# Tuning a nanobody against holo-[acyl-carrier-protein] synthase

The target is holo-[acyl-carrier-protein] synthase from Planctomycetia.

Target sequence: MEIIGMGSEIIECLRIRRMIERHGEFFLLRVYTMDEIEDCQQRRQSTELFAARWAAKEAVYRSIGTPWRRGLAWTDVEIRYSSEGEPHVQLRGMAKELSERRGVQTIRLTTAFCRAYATATSLALGGGAKPSIPPSETD

Starting nanobody, numbered sequentially along the chain: QVQLQESGGGLVQPGGSLRLSCAASGSTFKILLMGWYRQPPGKQREWVATIFRRGITRYADSVKGRFAISRDNAKNTVYLQMNDLKPEDTAVYYCNALYSGESSWGQGTQVTVSS

All the structures and binding effects here come from computer prediction, not from laboratory measurement.

## Step 1: R54I and G101N

In the R54I/G101N variant, the binder's predicted hold on the target is much weaker. Originally, Arg54 in CDR2 forms a salt bridge with the target's Glu25, while Gly101 in CDR3 hydrogen-bonds through its backbone to the target's Ser46 and Thr47. The variant has no reliable docked structure, so neither mutation can be singled out.

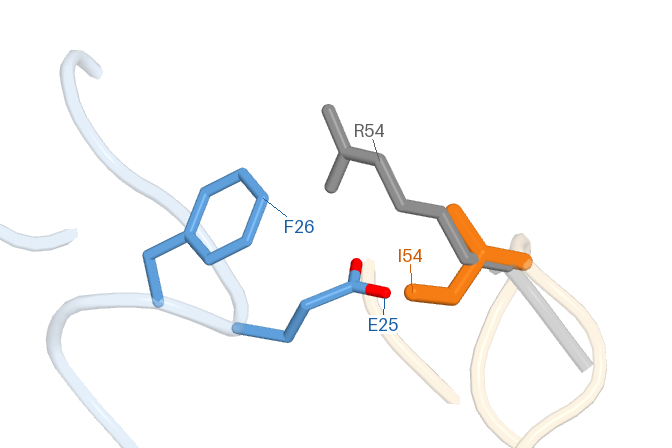
R54I overlaid on the earlier pose near Glu25 and Phe26, with the old side chain gray, the new one orange and target residues blue. These views use one predicted model apiece and draw its polar contacts as dashes; the text counts only contacts that most of the models share.

## Step 2: G101S

For G101S, the predicted outcome is a loss of affinity. Ser101 keeps the backbone bond to the target's Ser46 but loses Thr47, and the binder's Glu102 lets go of Ser46. Glycine's flexibility probably helps this loop fit the target.

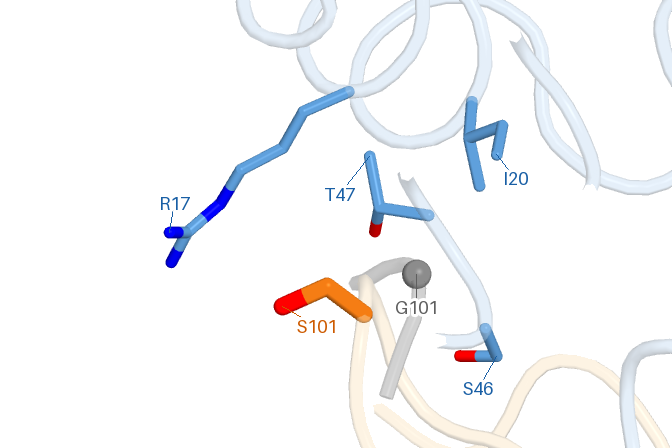
G101S with target residues Arg17, Ile20, Ser46 and Thr47.

## Step 3: T50K and S103K

Judged against the running best, T50K with S103K greatly diminishes predicted binding. Thr50 in CDR2 only grazes the target's Met34, and Ser103 in CDR3 hydrogen-bonds to the backbone of the target's Gln41. Long, charged lysines may be hard to accommodate, but the model finds no convincing placement to show this.

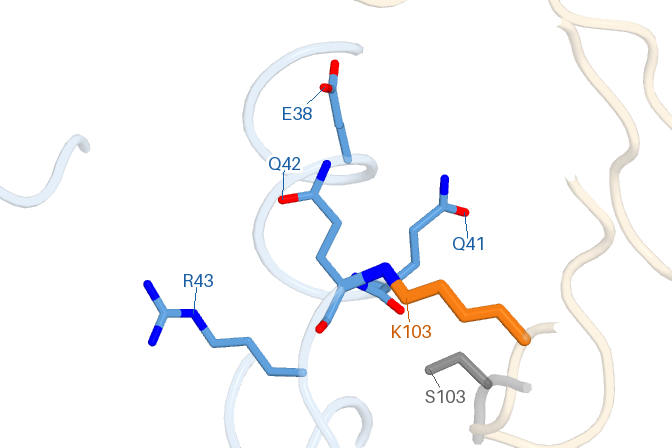
S103K with target residues Glu38, Gln41, Gln42 and Arg43.

## Step 4: R54V and N96L

With R54V and N96L, the modelled grip is far weaker. Valine cannot replace the salt bridge to the target's Glu25, nor can leucine make the hydrogen bond from CDR3's Asn96 to the target's Gln41. Either loss could matter, and the variant's position is too uncertain to tell.

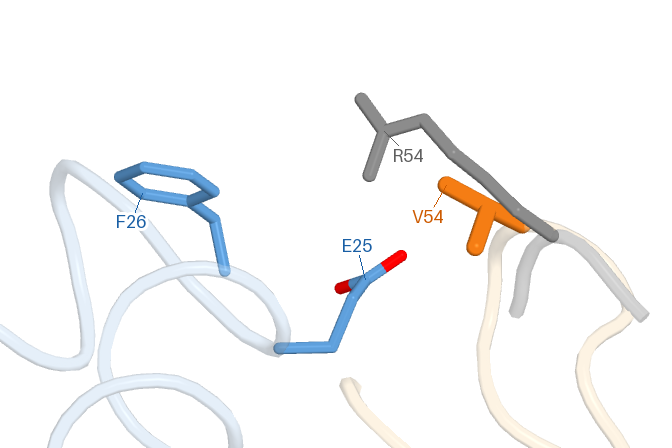
R54V with target residues Glu25 and Phe26.

## Step 5: S100H and G101H

S100H with G101H brings a large predicted loss of affinity. Two rings replace small CDR3 residues: Ser100, which rests against the target's Glu21, and the flexible Gly101. Crowding is plausible, though no dependable structure of the complex emerges.

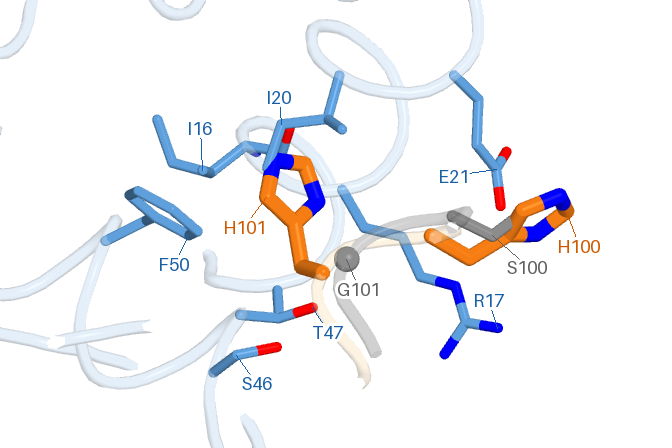
S100H and G101H overlaid on the earlier pose near target residues Arg17, Glu21, Ser46 and Thr47.

## Step 6: L32I and R54S

Compared with the running best, L32I with R54S improves predicted binding. In CDR1, Ile32 keeps leucine's contact with the target's Ile20 and adds Gly24 and Glu25. Ser54 trades the salt bridge for a side-chain hydrogen bond to Glu25 and keeps the backbone bond. In CDR3, Ser100 gains a backbone bond to the target's Arg17, while Gly101 and Glu102 lose theirs to Ser46.

The salt bridge thus appears dispensable, although the two mutations share the credit. Both carry forward.

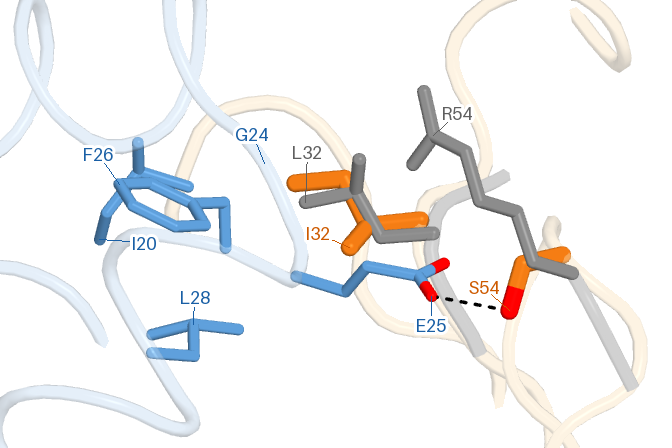
L32I and R54S with target residues Ile20, Gly24, Glu25 and Phe26.

## Step 7: L33Y and L98I

In the L33Y/L98I variant, the predicted hold is much weaker. Leu33 in CDR1 and Leu98 in CDR3 both lie against the target's Gln41, and Leu98 also meets its Phe50. Extra bulk or a shifted branch might spoil that fit, but the variant cannot be placed with confidence.

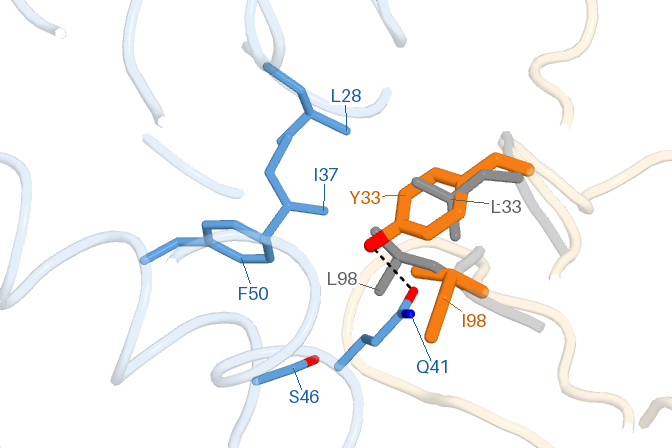
L33Y and L98I with target residues Leu28, Ile37, Gln41 and Phe50.

## Step 8: G35V

The prediction for G35V is a drop in affinity. Glycine and valine alike only brush the target's Gln41 from this CDR1 position, and the binder's Leu33 loses its packing against Gln41. The added bulk seems to disturb a neighbor while gaining nothing.

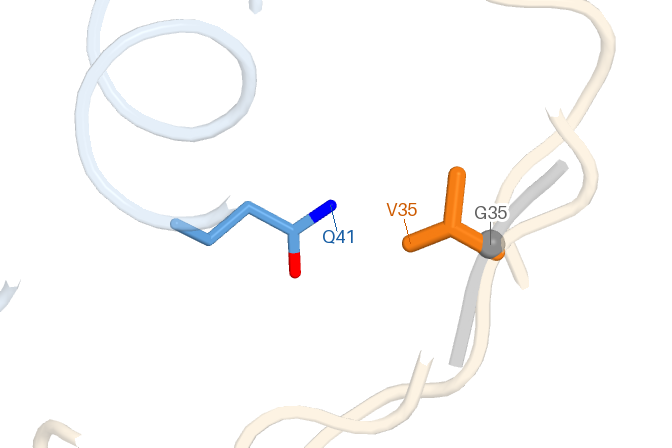
G35V with target residue Gln41.

## Step 9: L98F

Against the running best, L98F strengthens predicted binding. Phe98 meets the same target residues as leucine, Gln41 and Phe50, but its broad ring may cover them better and suit an aromatic neighbor.

New hydrogen bonds link the binder's framework Arg45, Ser100 and Ser103 to the target's Gln42, Glu21 and Gln41, respectively. These appear to outweigh the packing lost between Ile32 and the target's Ile20, and between Leu33 and Asn96 and its Gln41. L98F joins the running best.

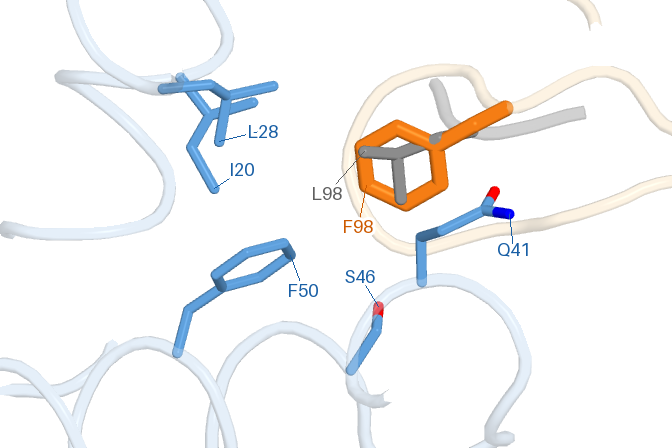
L98F with target residues Ile20, Leu28, Gln41 and Phe50.

## Step 10: S100R and E102G

With S100R and E102G in CDR3, the computed hold is far weaker. Arginine looks a natural partner for the target's Glu21, yet it bonds to that residue's backbone and forms no salt bridge. Gly102 gives up a faint contact with the target's Ser46, and the binder's Ser103 loses a bond to Gln41. Nearby opposite charges do not necessarily pair up.

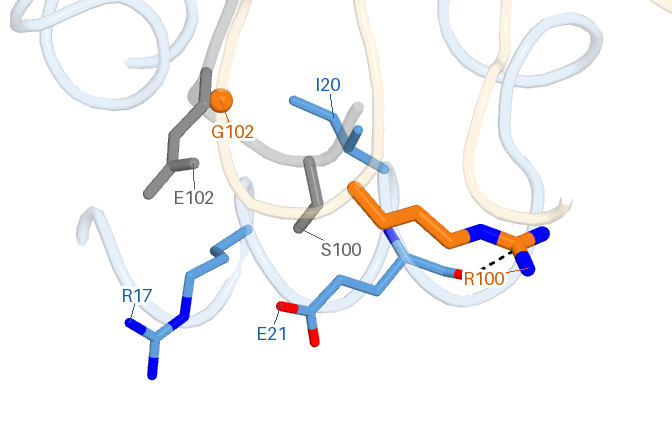
S100R and E102G with target residues Arg17, Ile20 and Glu21.

## Step 11: L33I and G101Y

For L33I with G101Y, the expected outcome is lower affinity. Ile33 sits closer to the target's Gln41, and Tyr101 adds packing against its Arg17 while keeping the backbone bond to Ser46 that glycine makes in the running best. However, the binder's Ser100 and Ser103 lose hydrogen bonds to Glu21 and Gln41, which may cost more than the packing earns.

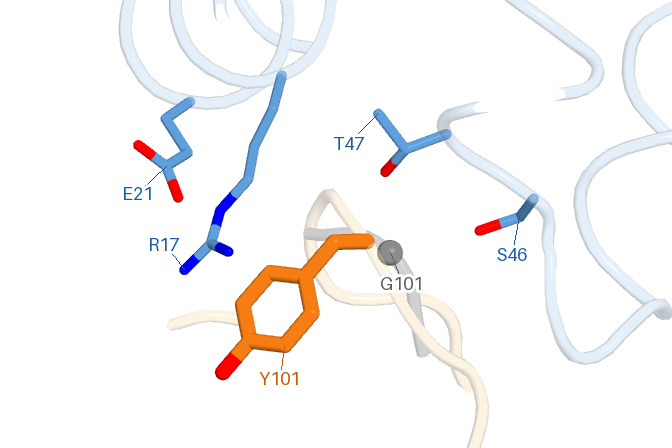
G101Y with target residues Arg17, Glu21, Ser46 and Thr47.

## Step 12: I32F and S100T

Relative to the running best, I32F with S100T diminishes predicted binding. Phe32 extends isoleucine's contact with the target's Gly24 to Ile20 and Glu21. Thr100, though, loses serine's bond and packing with Glu21 and only skims the target's Arg17. The ring or the extra methyl group may be pushing CDR3 aside.

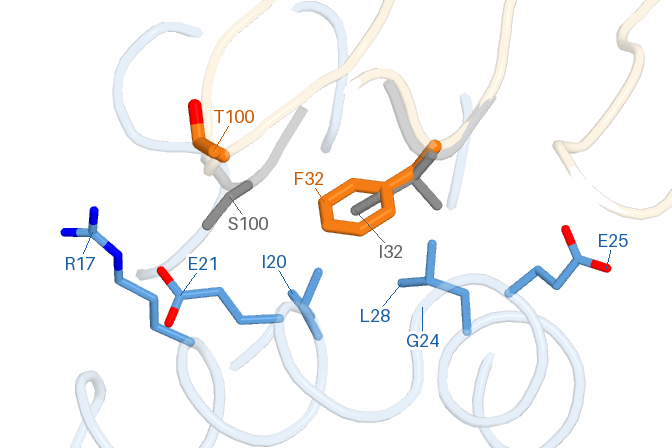
I32F and S100T with target residues Arg17, Ile20, Glu21 and Gly24.

## Step 13: L33Q and F52Y

In the L33Q/F52Y variant, the modelled grip is much weaker. Gln33 turns a light contact with the target's Gln41 into a hydrogen bond. In CDR2, Tyr52 keeps phenylalanine's contacts with the target's Glu25 and Leu29 but loses Met34, as does the binder's Thr50. A hydroxyl may suit this greasy patch poorly, though F52Y is not tested alone.

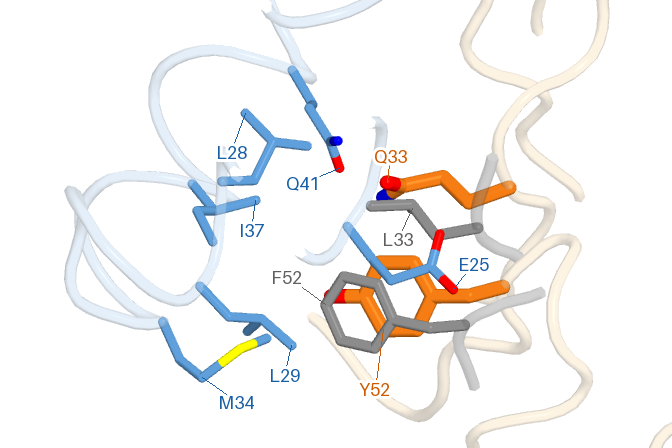
L33Q and F52Y with target residues Glu25, Leu29, Met34 and Gln41.

## Step 14: S103Y

S103Y leads to a predicted loss of affinity. Ser103 hydrogen-bonds to both the backbone and side chain of the target's Gln41, whereas tyrosine lies along its Gln42, Arg43 and Arg44. Broader contact apparently cannot replace a well-placed small hydroxyl.

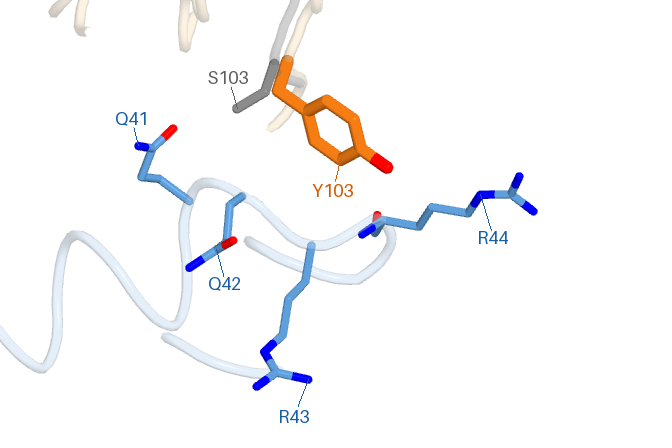
S103Y with target residues Gln41, Gln42, Arg43 and Arg44.

## Step 15: K30S and F98L

Set against the running best, K30S with F98L weakens predicted binding. Position 30 in CDR1 makes no lasting target contact either way. Restoring Leu98 reverses much of step 9: the binder's Leu33 and Asn96 regain packing against the target's Gln41, while Ser100 and Ser103 lose the bonds they had gained. That points to the missing ring as the likelier cause.

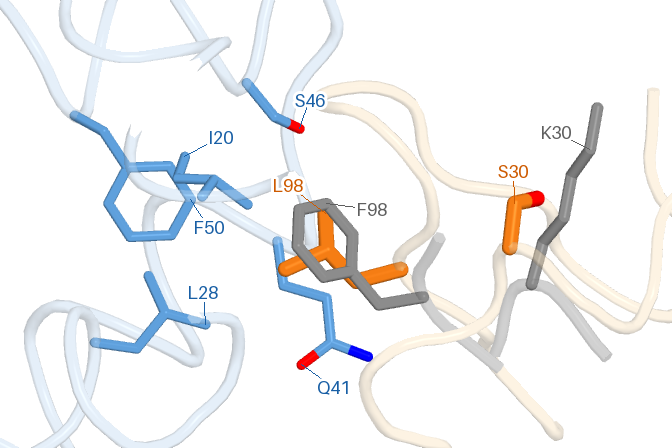
K30S and F98L with target residues Ile20, Leu28, Gln41 and Phe50.

## Step 16: N96G

With N96G, the predicted hold is weaker. Removing the amide erases its hydrogen bond to the target's Gln41, and the binder's Arg45 also releases Gln42. New bonds from the binder's Tyr37 and Thr50 to the target's Glu38 do not seem to compensate.

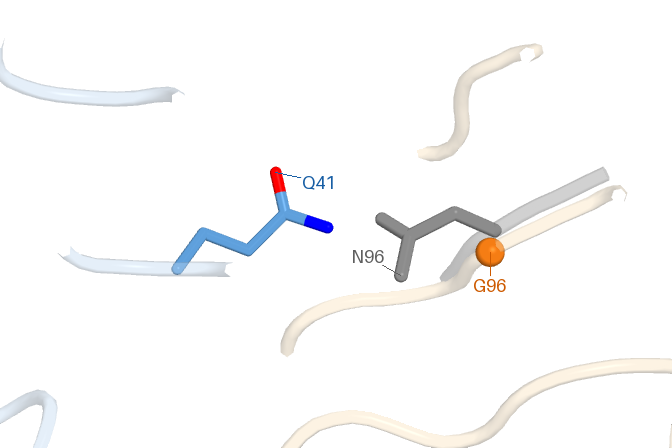
N96G with target residue Gln41.

## Step 17: T57I and R58F

For T57I with R58F, the predicted outcome is a gain of affinity. Position 57 in CDR2 makes no steady target contact before or after. Next door, Phe58 keeps arginine's contact with the target's Met34 and adds Leu29. A nonpolar ring on this hydrophobic patch is the likely explanation, although a contribution from Ile57 cannot be excluded. Both mutations are kept.

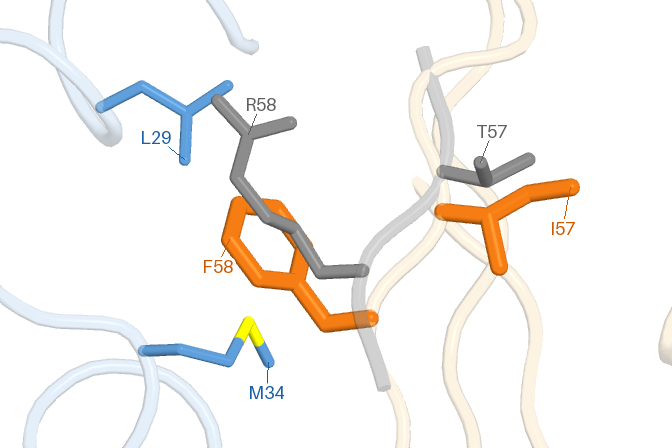
T57I and R58F with target residues Leu29 and Met34.

## The resulting design

The overall best carries L32I, R54S, T57I, R58F and L98F. It is predicted to bind far better than the starting nanobody, with a confidently modelled interface.

Final sequence: QVQLQESGGGLVQPGGSLRLSCAASGSTFKIILMGWYRQPPGKQREWVATIFRSGIIFYADSVKGRFAISRDNAKNTVYLQMNDLKPEDTAVYYCNAFYSGESSWGQGTQVTVSS

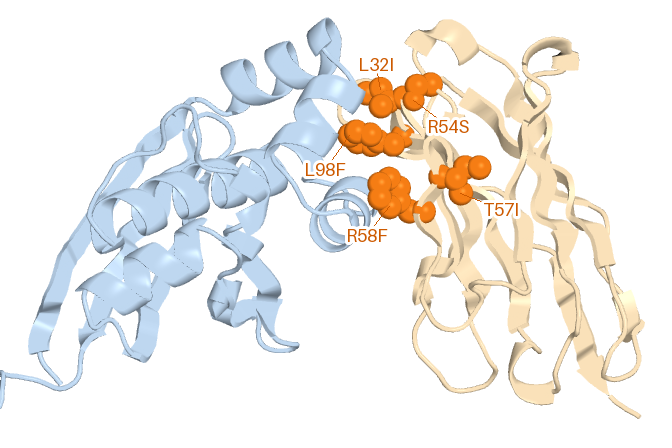
The final complex, with the target pale blue, the binder pale orange and side chains that differ from the start as orange spheres.

## What this target wants

The predictions favor aromatic cover for the target's helical, hydrophobic patches. The binder's Phe52 and Phe58 lie over Leu29 and Met34, with Trp47 and Thr50 also meeting Met34, while Phe98 sits against the target's Phe50 and Gln41.

They also favor well-placed polar groups. The target's Gln41 takes hydrogen bonds from the binder's Tyr37, Asn96 and Ser103, and its Gln42 meets Arg45 and Trp105. Around the target's Glu25, the binder's Ser54 and the backbone of Arg53 supply hydrogen bonds, with Ile32 packed alongside and no salt bridge needed.

In these models, it is best to avoid enlarging the binder's Gly35, Gly101 or Ser103, or removing the Asn96 amide. Replacing Leu33 or Ser100 also fares poorly, though only paired mutations test those positions. Extra contact tends not to pay when it costs the CDR3 serines their hydrogen bonds.